# Fitting a minibinder to the edge of a PB1 domain

An exposed β-strand poses a chemical problem for a binder. Its backbone offers hydrogen bonds, but water already satisfies them, and the side chains around it mix greasy patches with charges of both signs. A partner has to replace that water while giving each side chain a suitable neighbour. Here the strand belongs to a PB1 domain-containing protein from Neoptera, and the partner is a 92-residue minibinder.

Target sequence: MPTQLVGQDNHASDVRVKTVYSGDVMITYINHNITLEEFTQEMIAICRFTPDQVFTMKWVDEEGDPCTISTQLELDEALRLYELNRDSELTVHGK

Starting binder: SRRRRRLLERRLERAAERLEERLRRRGRSEYRALARGEPVRGNIYRVEIALQRRDGRPVNEYEKEIPFDEDTELDVEVNANLYIQLTARRRQ

Predicted complex (target, then binder):
């Protein structure tokens, strides 16, 4: 039964995140269960935001519309739709 | 042009090799680096750089469109978090 994962593929659900920052594109892989705090720290590191910088994280849905990621629920919804739609990547913009 | 693309590919191959050597010297020999370039238009190329584990599993990837010619120097860096950065500069 595919519902019980077997050893080597216990976490085949890594999410391919395409982060667009200042003309560069960084592609990283995150765990489906990532917390908002962890996700935010990764985006800060990728985009090199300073501690005093106010920034916004937005993902792009399948219709091309920007959607804010500012709560755990919003992050969970983005990841759920990524998996539901079988997207090849989750595109995220900083600032 | 086909000649310019080949030059880009050779420089990217060397950049990937240097990146692997830096990682090896830091005790990170479990990673491989691959780099390639695809033409977009004119002298603009999409450069893709990937870090993978030895078994081929992706770690991080980087993509950037750059203008490239024989006077373009490429430098590829990676930080402790394995985030990749490409710099393209004119040689003179």
């Amino acid at each position: 039964m595919p519902t019980q994962l077997v050893g080597q593929d216990n976490h085949a659900s890594d999410v391919r995140v395409k982060t667009v920052y200042s003309g560069d594109v960084m592609i990283t892989y995150i765990n489906h269960n990532i917390t908002l705090e962890e996700f935010t720290q990764e985006m800060i590191a990728i985009c090199r935001f300073t501690p005093d910088q106010v920034f916004t994280m937005k993902w792009v849905d399948e219709e091309g519309d920007p959607c804010t990621i500012s709560t755990q629920l919003e992050l969970d919804e983005a990841l759920r739709l990524y998996e539901l739609n079988r997207d090849s990547e989750l595109t995220v913009h900083g600032k | 042009s086909r000649r310019r693309r080949r030059l880009l590919e050779r420089r990217l191959e060397r950049a990937a090799e240097r990146l692997e050597e830096r990682l090896r010297r830091r005790g990170r020999s479990e990673y491989r680096a691959l780099a390639r370039g695809e033409p977009v238009r004119g002298n603009i190329y999409r450069v893709e750089i990937a870090l993978q584990r030895r078994d081929g599993r992706p770690v991080n990837e980087y993509e950037k469109e750059i203008p490239f010619d024989e006077d373009t120097e490429l430098d590829v860096e990676v930080n402790a978090n394995l985030y990749i950065q490409l710099t393209a500069r004119r040689r003179q």

Every structure and outcome here is a computed prediction, and no binding measurement is involved.

At the start, binder strand 3 lies alongside the target strand running from D24 to Y29. Binder E61 and E63 make backbone hydrogen bonds with target I27 and V25, while binder Y62 and K64 meet target D24. From strand 5, binder Y83 reaches target T28 and the helix carrying A45 and I46. Each mutant alters the running best, which is initially this design.

## The paired strand and the neighbouring helix

For the K64E mutant, the predicted strength of binding shrinks. The lysine packs against target D24 and forms a salt bridge with it, whereas the glutamate version has no reliable bound pose. Replacing an attraction with two neighbouring negative charges is the probable cause.

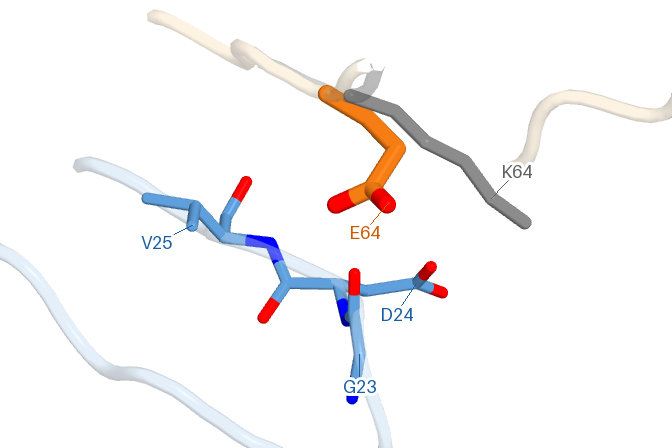
K64E, laid onto the earlier design's pose, beside target G23, D24 and V25, with the old side chain gray, the new one orange and target residues blue. These views use one predicted model apiece and draw its polar contacts as dashes; only those that persist from model to model count as bonds in the text.

Against the running best, N60D likely loses on predicted binding. The asparagine only grazes target I27, T28 and Y29, yet with aspartate the complex cannot be modelled confidently. Such light contacts explain little, though a charge may be costly to shield from water so near the paired strands.

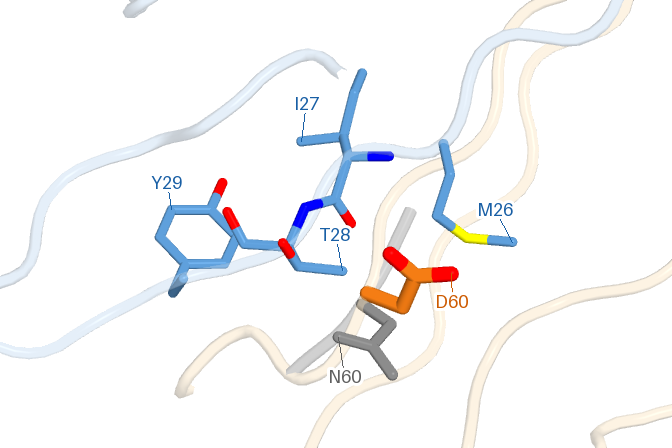
N60D, laid onto the earlier design's pose, with target M26, I27, T28 and Y29.

Once Y83W is made, the modelled interaction with the target is undermined. Tyrosine rests against target T28, A45 and I46, and tryptophan yields no dependable placement. The larger double ring, which also lacks the hydroxyl, may fit poorly between strand and helix.

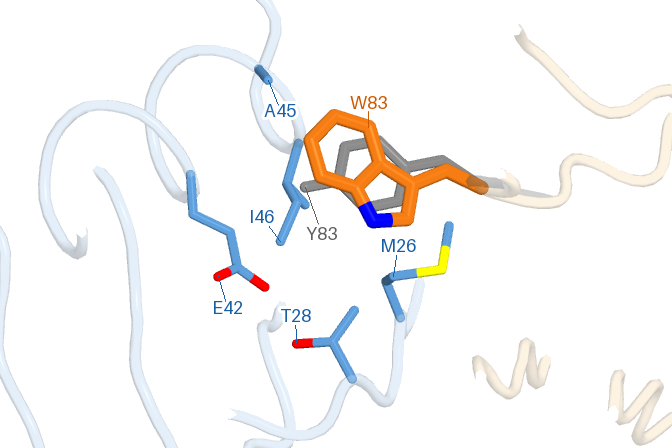
Y83W, laid onto the earlier design's pose, with target M26, T28, E42, A45 and I46.

With Y62F, the computed strength of binding persists. Phenylalanine gives up the hydrogen bond to target D24 but still packs against D24 and M26. The hydroxyl therefore seems dispensable when the ring remains. A tie is not carried forward, so tyrosine stays.

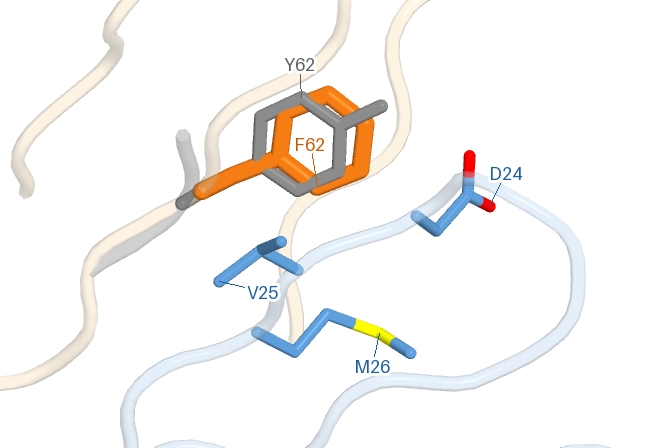
Y62F with target D24, V25 and M26.

K64S is predicted to bind less well than the running best. Serine is too short to reproduce the lysine's packing and salt bridge with target D24, and the pose becomes uncertain. Since serine adds no repulsion, the lysine appears to contribute something of its own.

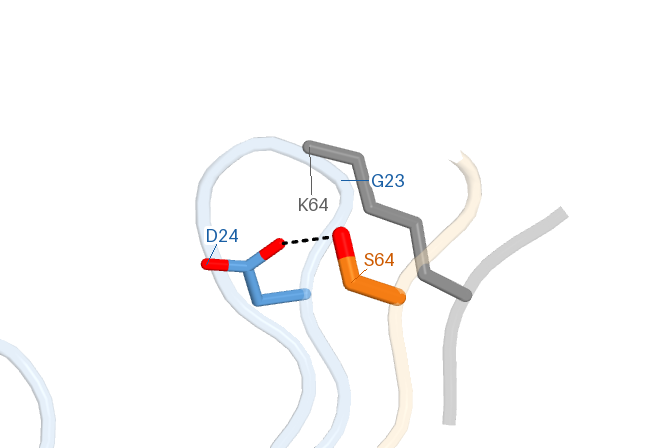
K64S with target G23 and D24.

Once Y62V and K64R are made together, the predicted interaction is weakened. Both original residues contact target D24, with the tyrosine also covering M26, and the double mutant has no convincing pose. Valine removes the ring, while arginine keeps the charge in a different shape. Either could be responsible.

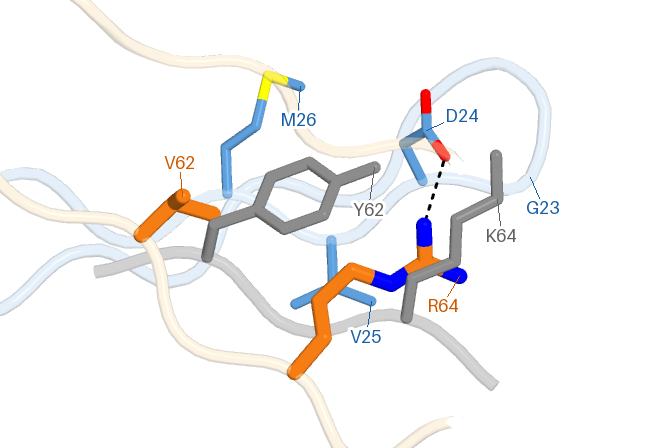
Y62V and K64R with target G23, D24, V25 and M26.

For the E63Q mutant, the expected strength of binding grows. The backbone hydrogen bond with target V25 is unchanged, and binder R57 gains a contact with target Q8. A neutral amide plausibly sits more comfortably than a carboxylate beside the greasy target V25 and I27. This mutant becomes the running best.

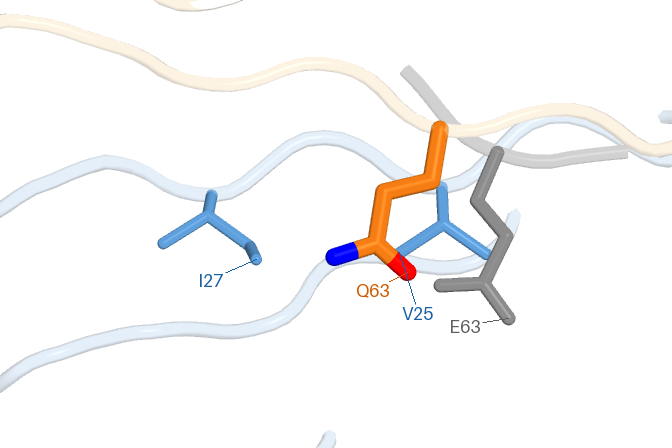
E63Q with target V25 and I27.

Set against this new running best, Y83Q is expected to lose on binding. The tyrosine packs on target T28, A45 and I46, and here also makes a backbone hydrogen bond to target R48. Glutamine leaves the binder without a trustworthy pose. Together with the tryptophan result, this suggests that both ring and size matter.

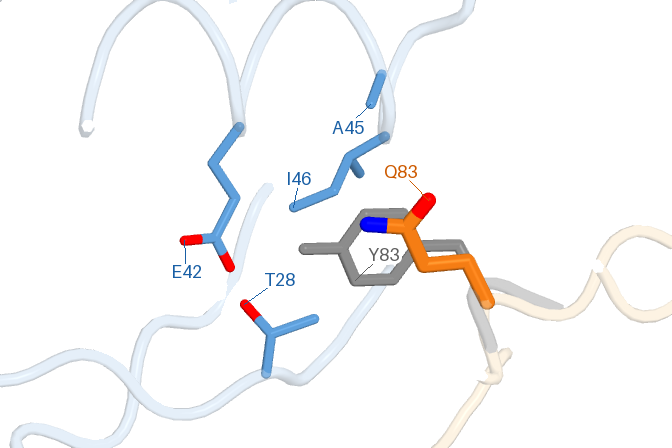
Y83Q with target T28, E42, A45 and I46.

## The periphery and the strand's side chains

After R25E, the modelled interaction is preserved. Neither residue at this position in binder helix 1 touches the target steadily, which probably explains why a charge reversal is tolerated. Elsewhere, binder Q63 gains packing on target V25 and binder R57 leaves target Q8. The running best keeps its arginine.

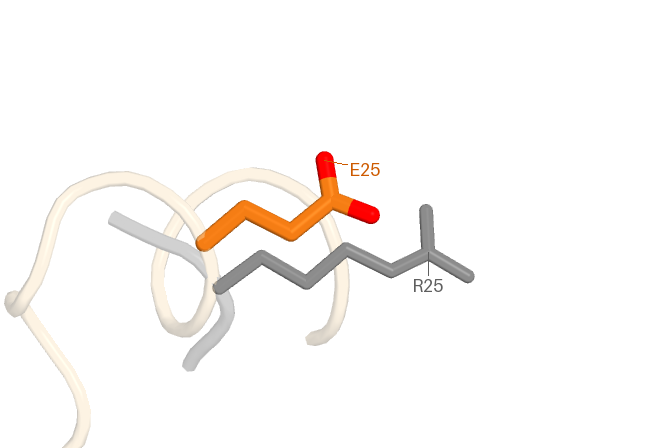
R25E, with no target residue close enough to be drawn.

For the mutant combining Y62M and E77Y, predicted binding shrinks sharply. Beforehand, binder Y62 engages target D24 and M26, and binder E77 brushes target R48. Afterwards, no pose can be assigned with confidence. Losing the ring at 62 or trading an acid for a bulky ring near the arginine could each hurt, and this mutant cannot separate them.

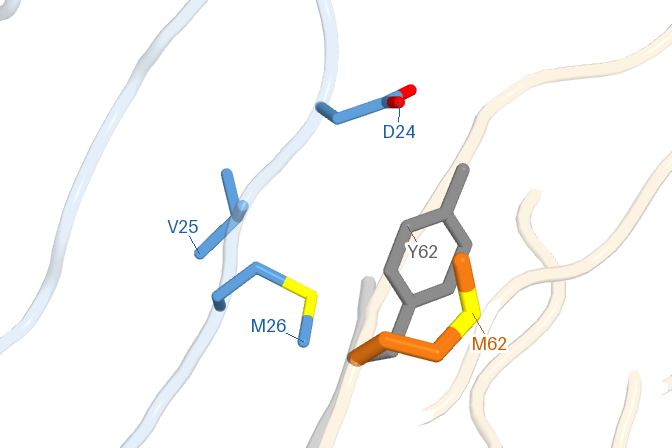
Y62M with target D24, V25 and M26.

Against the running best, D55A likely ties on computed binding. This loop position makes no lasting target contact as either aspartate or alanine. Binder N60 picks up target M26 while binder R57 loses target Q8, so these peripheral contacts seem able to shift at little net cost. The mutation is not kept.

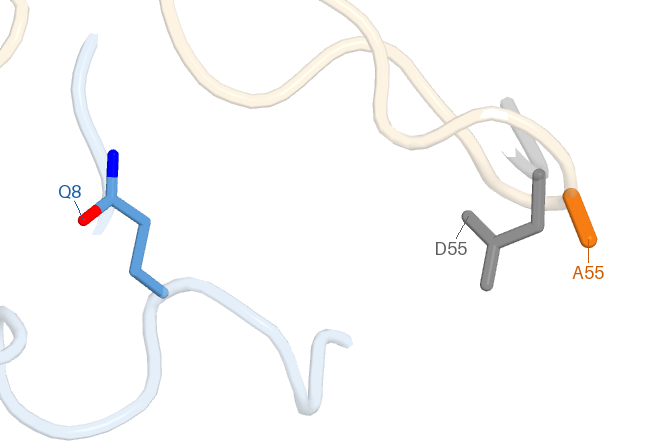
D55A with target Q8.

Once E61R is made, the computed interaction is severely undermined. Glutamate forms a salt bridge with target R16, packs on target I27 and hydrogen-bonds to its backbone. The arginine version has no credible pose. A long, positive side chain near R16 probably brings repulsion and crowding, a larger penalty than merely losing the bridge.

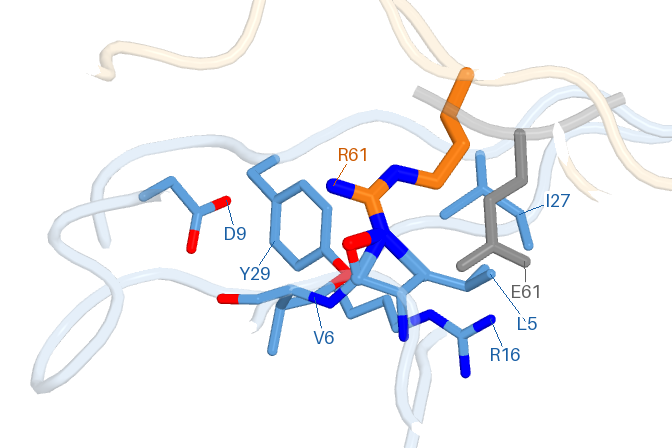
E61R with target L5, V6, D9, R16, I27 and Y29.

With E61P, the predicted strength of binding also shrinks greatly. The same contacts with target R16 and I27 are at stake, and again no clear pose emerges. Proline has no backbone NH to donate and fits poorly within a β-strand, so it presumably disrupts the pairing itself.

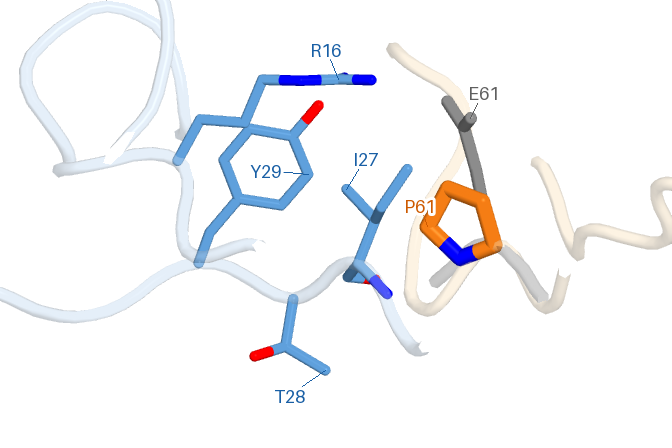
E61P, laid onto the earlier design's pose, with target R16, I27, T28 and Y29.

## The surface facing target R48

Against the running best, Q85A is predicted to win on binding. The glutamine on strand 5 packs against target R48, which alanine hardly reaches. Meanwhile, binder N60 and Q63 gain packing on target M26 and V25, as the contact of binder R57 with target Q8 and the bridge from binder E61 to target R16 disappear. A smaller side chain may let the paired strands settle together, though the contacts do not establish this. Q85A joins the running best.

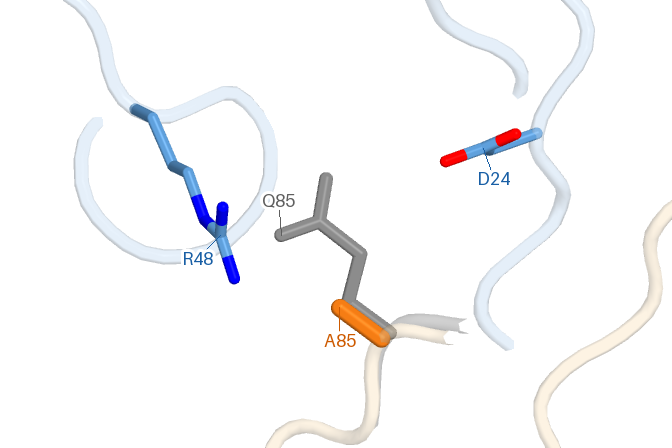
Q85A with target D24 and R48.

Once R22M and E77D are made, the modelled interaction is greatly strengthened. Where glutamate only skims target R48, the shorter aspartate forms a salt bridge, perhaps because it holds its charge in a better place. Binder Y83 shows its backbone hydrogen bond to R48 again, and binder P58 leaves target Y29. Position 22, in helix 1, has no steady target contact before or after. The bridge is an appealing explanation, but neither mutation is tested alone. Both are carried forward.

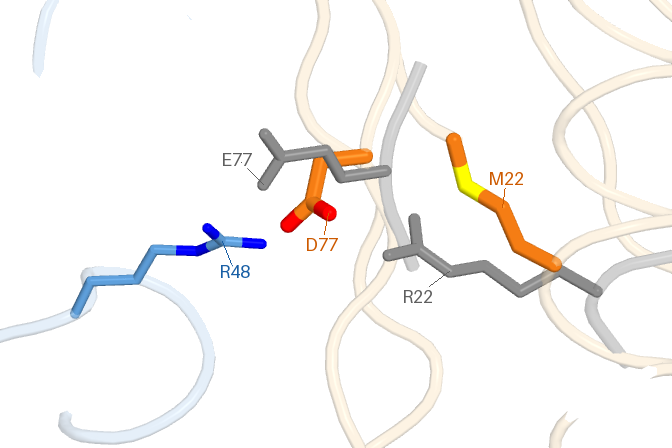
E77D and R22M with target R48.

## Strand 3 and the loop after helix 1

For the Q63F mutant, the expected strength of binding persists. Phenylalanine retains the backbone hydrogen bond and packing with target V25 and extends onto target I27, while binder E61 regains its bridge to target R16. The added contacts bring no clear benefit, which suggests that being uncharged counts for more than being large here. Glutamine stays.

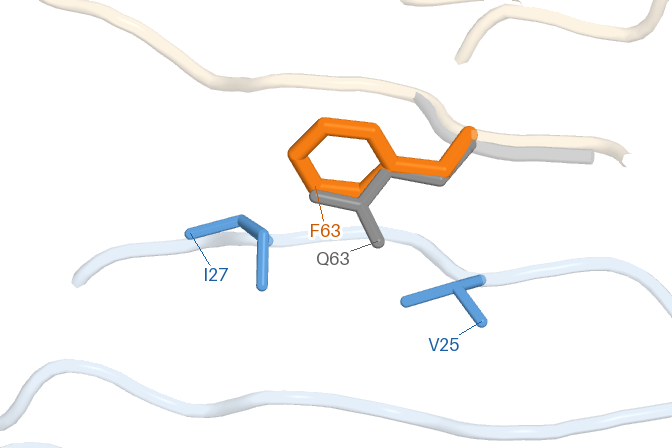
Q63F with target V25 and I27.

R28L likely wins on modelled binding over the running best. Neither arginine nor leucine in this binder loop holds a steady contact with the target, so the contacts leave the gain unexplained. An effect on loop shape or overall charge is conceivable. The leucine is carried forward.

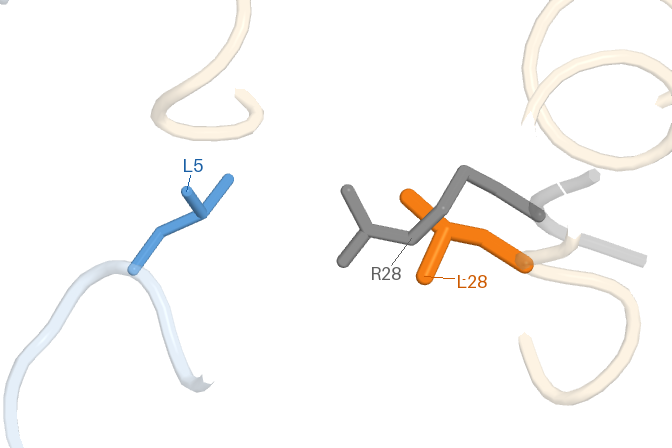
R28L with target L5.

Once E61V is made, the predicted interaction remains about that of the running best, which keeps its glutamate. Valine suits β-strands and maintains both the backbone hydrogen bond and the packing with target I27. The glutamate has no bridge to target R16 in this design, so there is little to lose. Taken with arginine and proline, this suggests that position 61 needs intact pairing and a compatible side chain more than an acid.

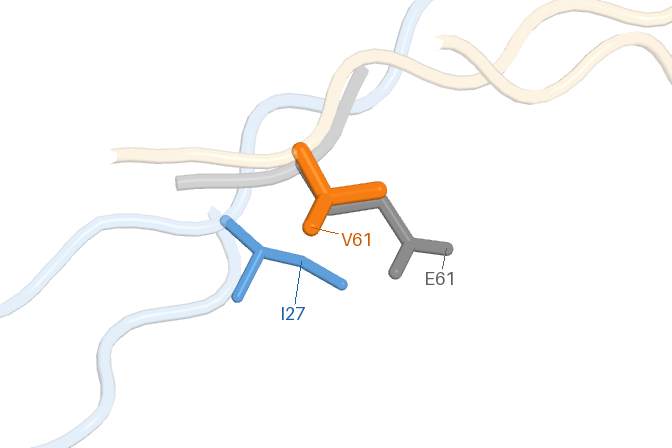
E61V with target I27.

For the N60Y mutant, computed binding shrinks steeply. Asparagine packs on target M26, and tyrosine reaches both M26 and T28. Binder Y31 and V59 also gain contacts with target L5 and Q4, respectively. However, binder K64 loses its packing on target D24, and binder Y83 loses target M26. The bulky ring seems to shift the binder, trading central contacts for peripheral ones.

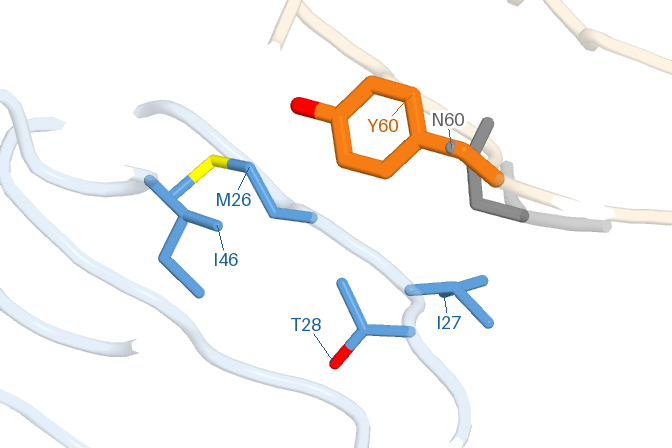
N60Y with target M26, I27, T28 and I46.

## What this target wants from a binder

The best design overall carries R22M, R28L, E63Q, E77D and Q85A. It is predicted to bind far better than the starting design, with a confidently modelled interface.

Final binder: SRRRRRLLERRLERAAERLEEMLRRRGLSEYRALARGEPVRGNIYRVEIALQRRDGRPVNEYQKEIPFDEDTELDVDVNANLYIALTARRRQ

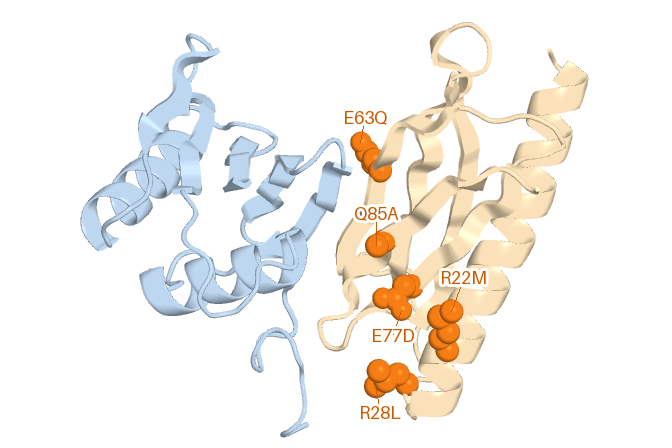
The whole final complex, with the target pale blue, the binder pale orange and the side chains that differ from the start as orange spheres.

The predictions favor a binder strand whose positions 61 and 63 pair with the backbone of target I27 and V25. Glutamate or valine serves at 61, and an uncharged glutamine or phenylalanine at 63. Around this pairing, they favor asparagine at 60 against target M26, an aromatic ring at 62 over target D24 and M26, and lysine at 64 to bridge to D24.

On the helix side, they favor tyrosine at 83, which in the final model packs on target M26, T28, A45 and I46 and hydrogen-bonds to target E42. Binder N79 and N81 add contacts with target A45, though neither is varied. Near target R48, the preferred combination is a small residue at 85 and aspartate at 77, the latter tested only alongside methionine at 22. Leucine at 28 is also favored, for no evident reason.

The predictions argue against proline or arginine at 61, aspartate or tyrosine at 60, glutamate or serine at 64, and tryptophan or glutamine at 83. They give no reward for extra contacts that come at the expense of the packing on target D24 and M26.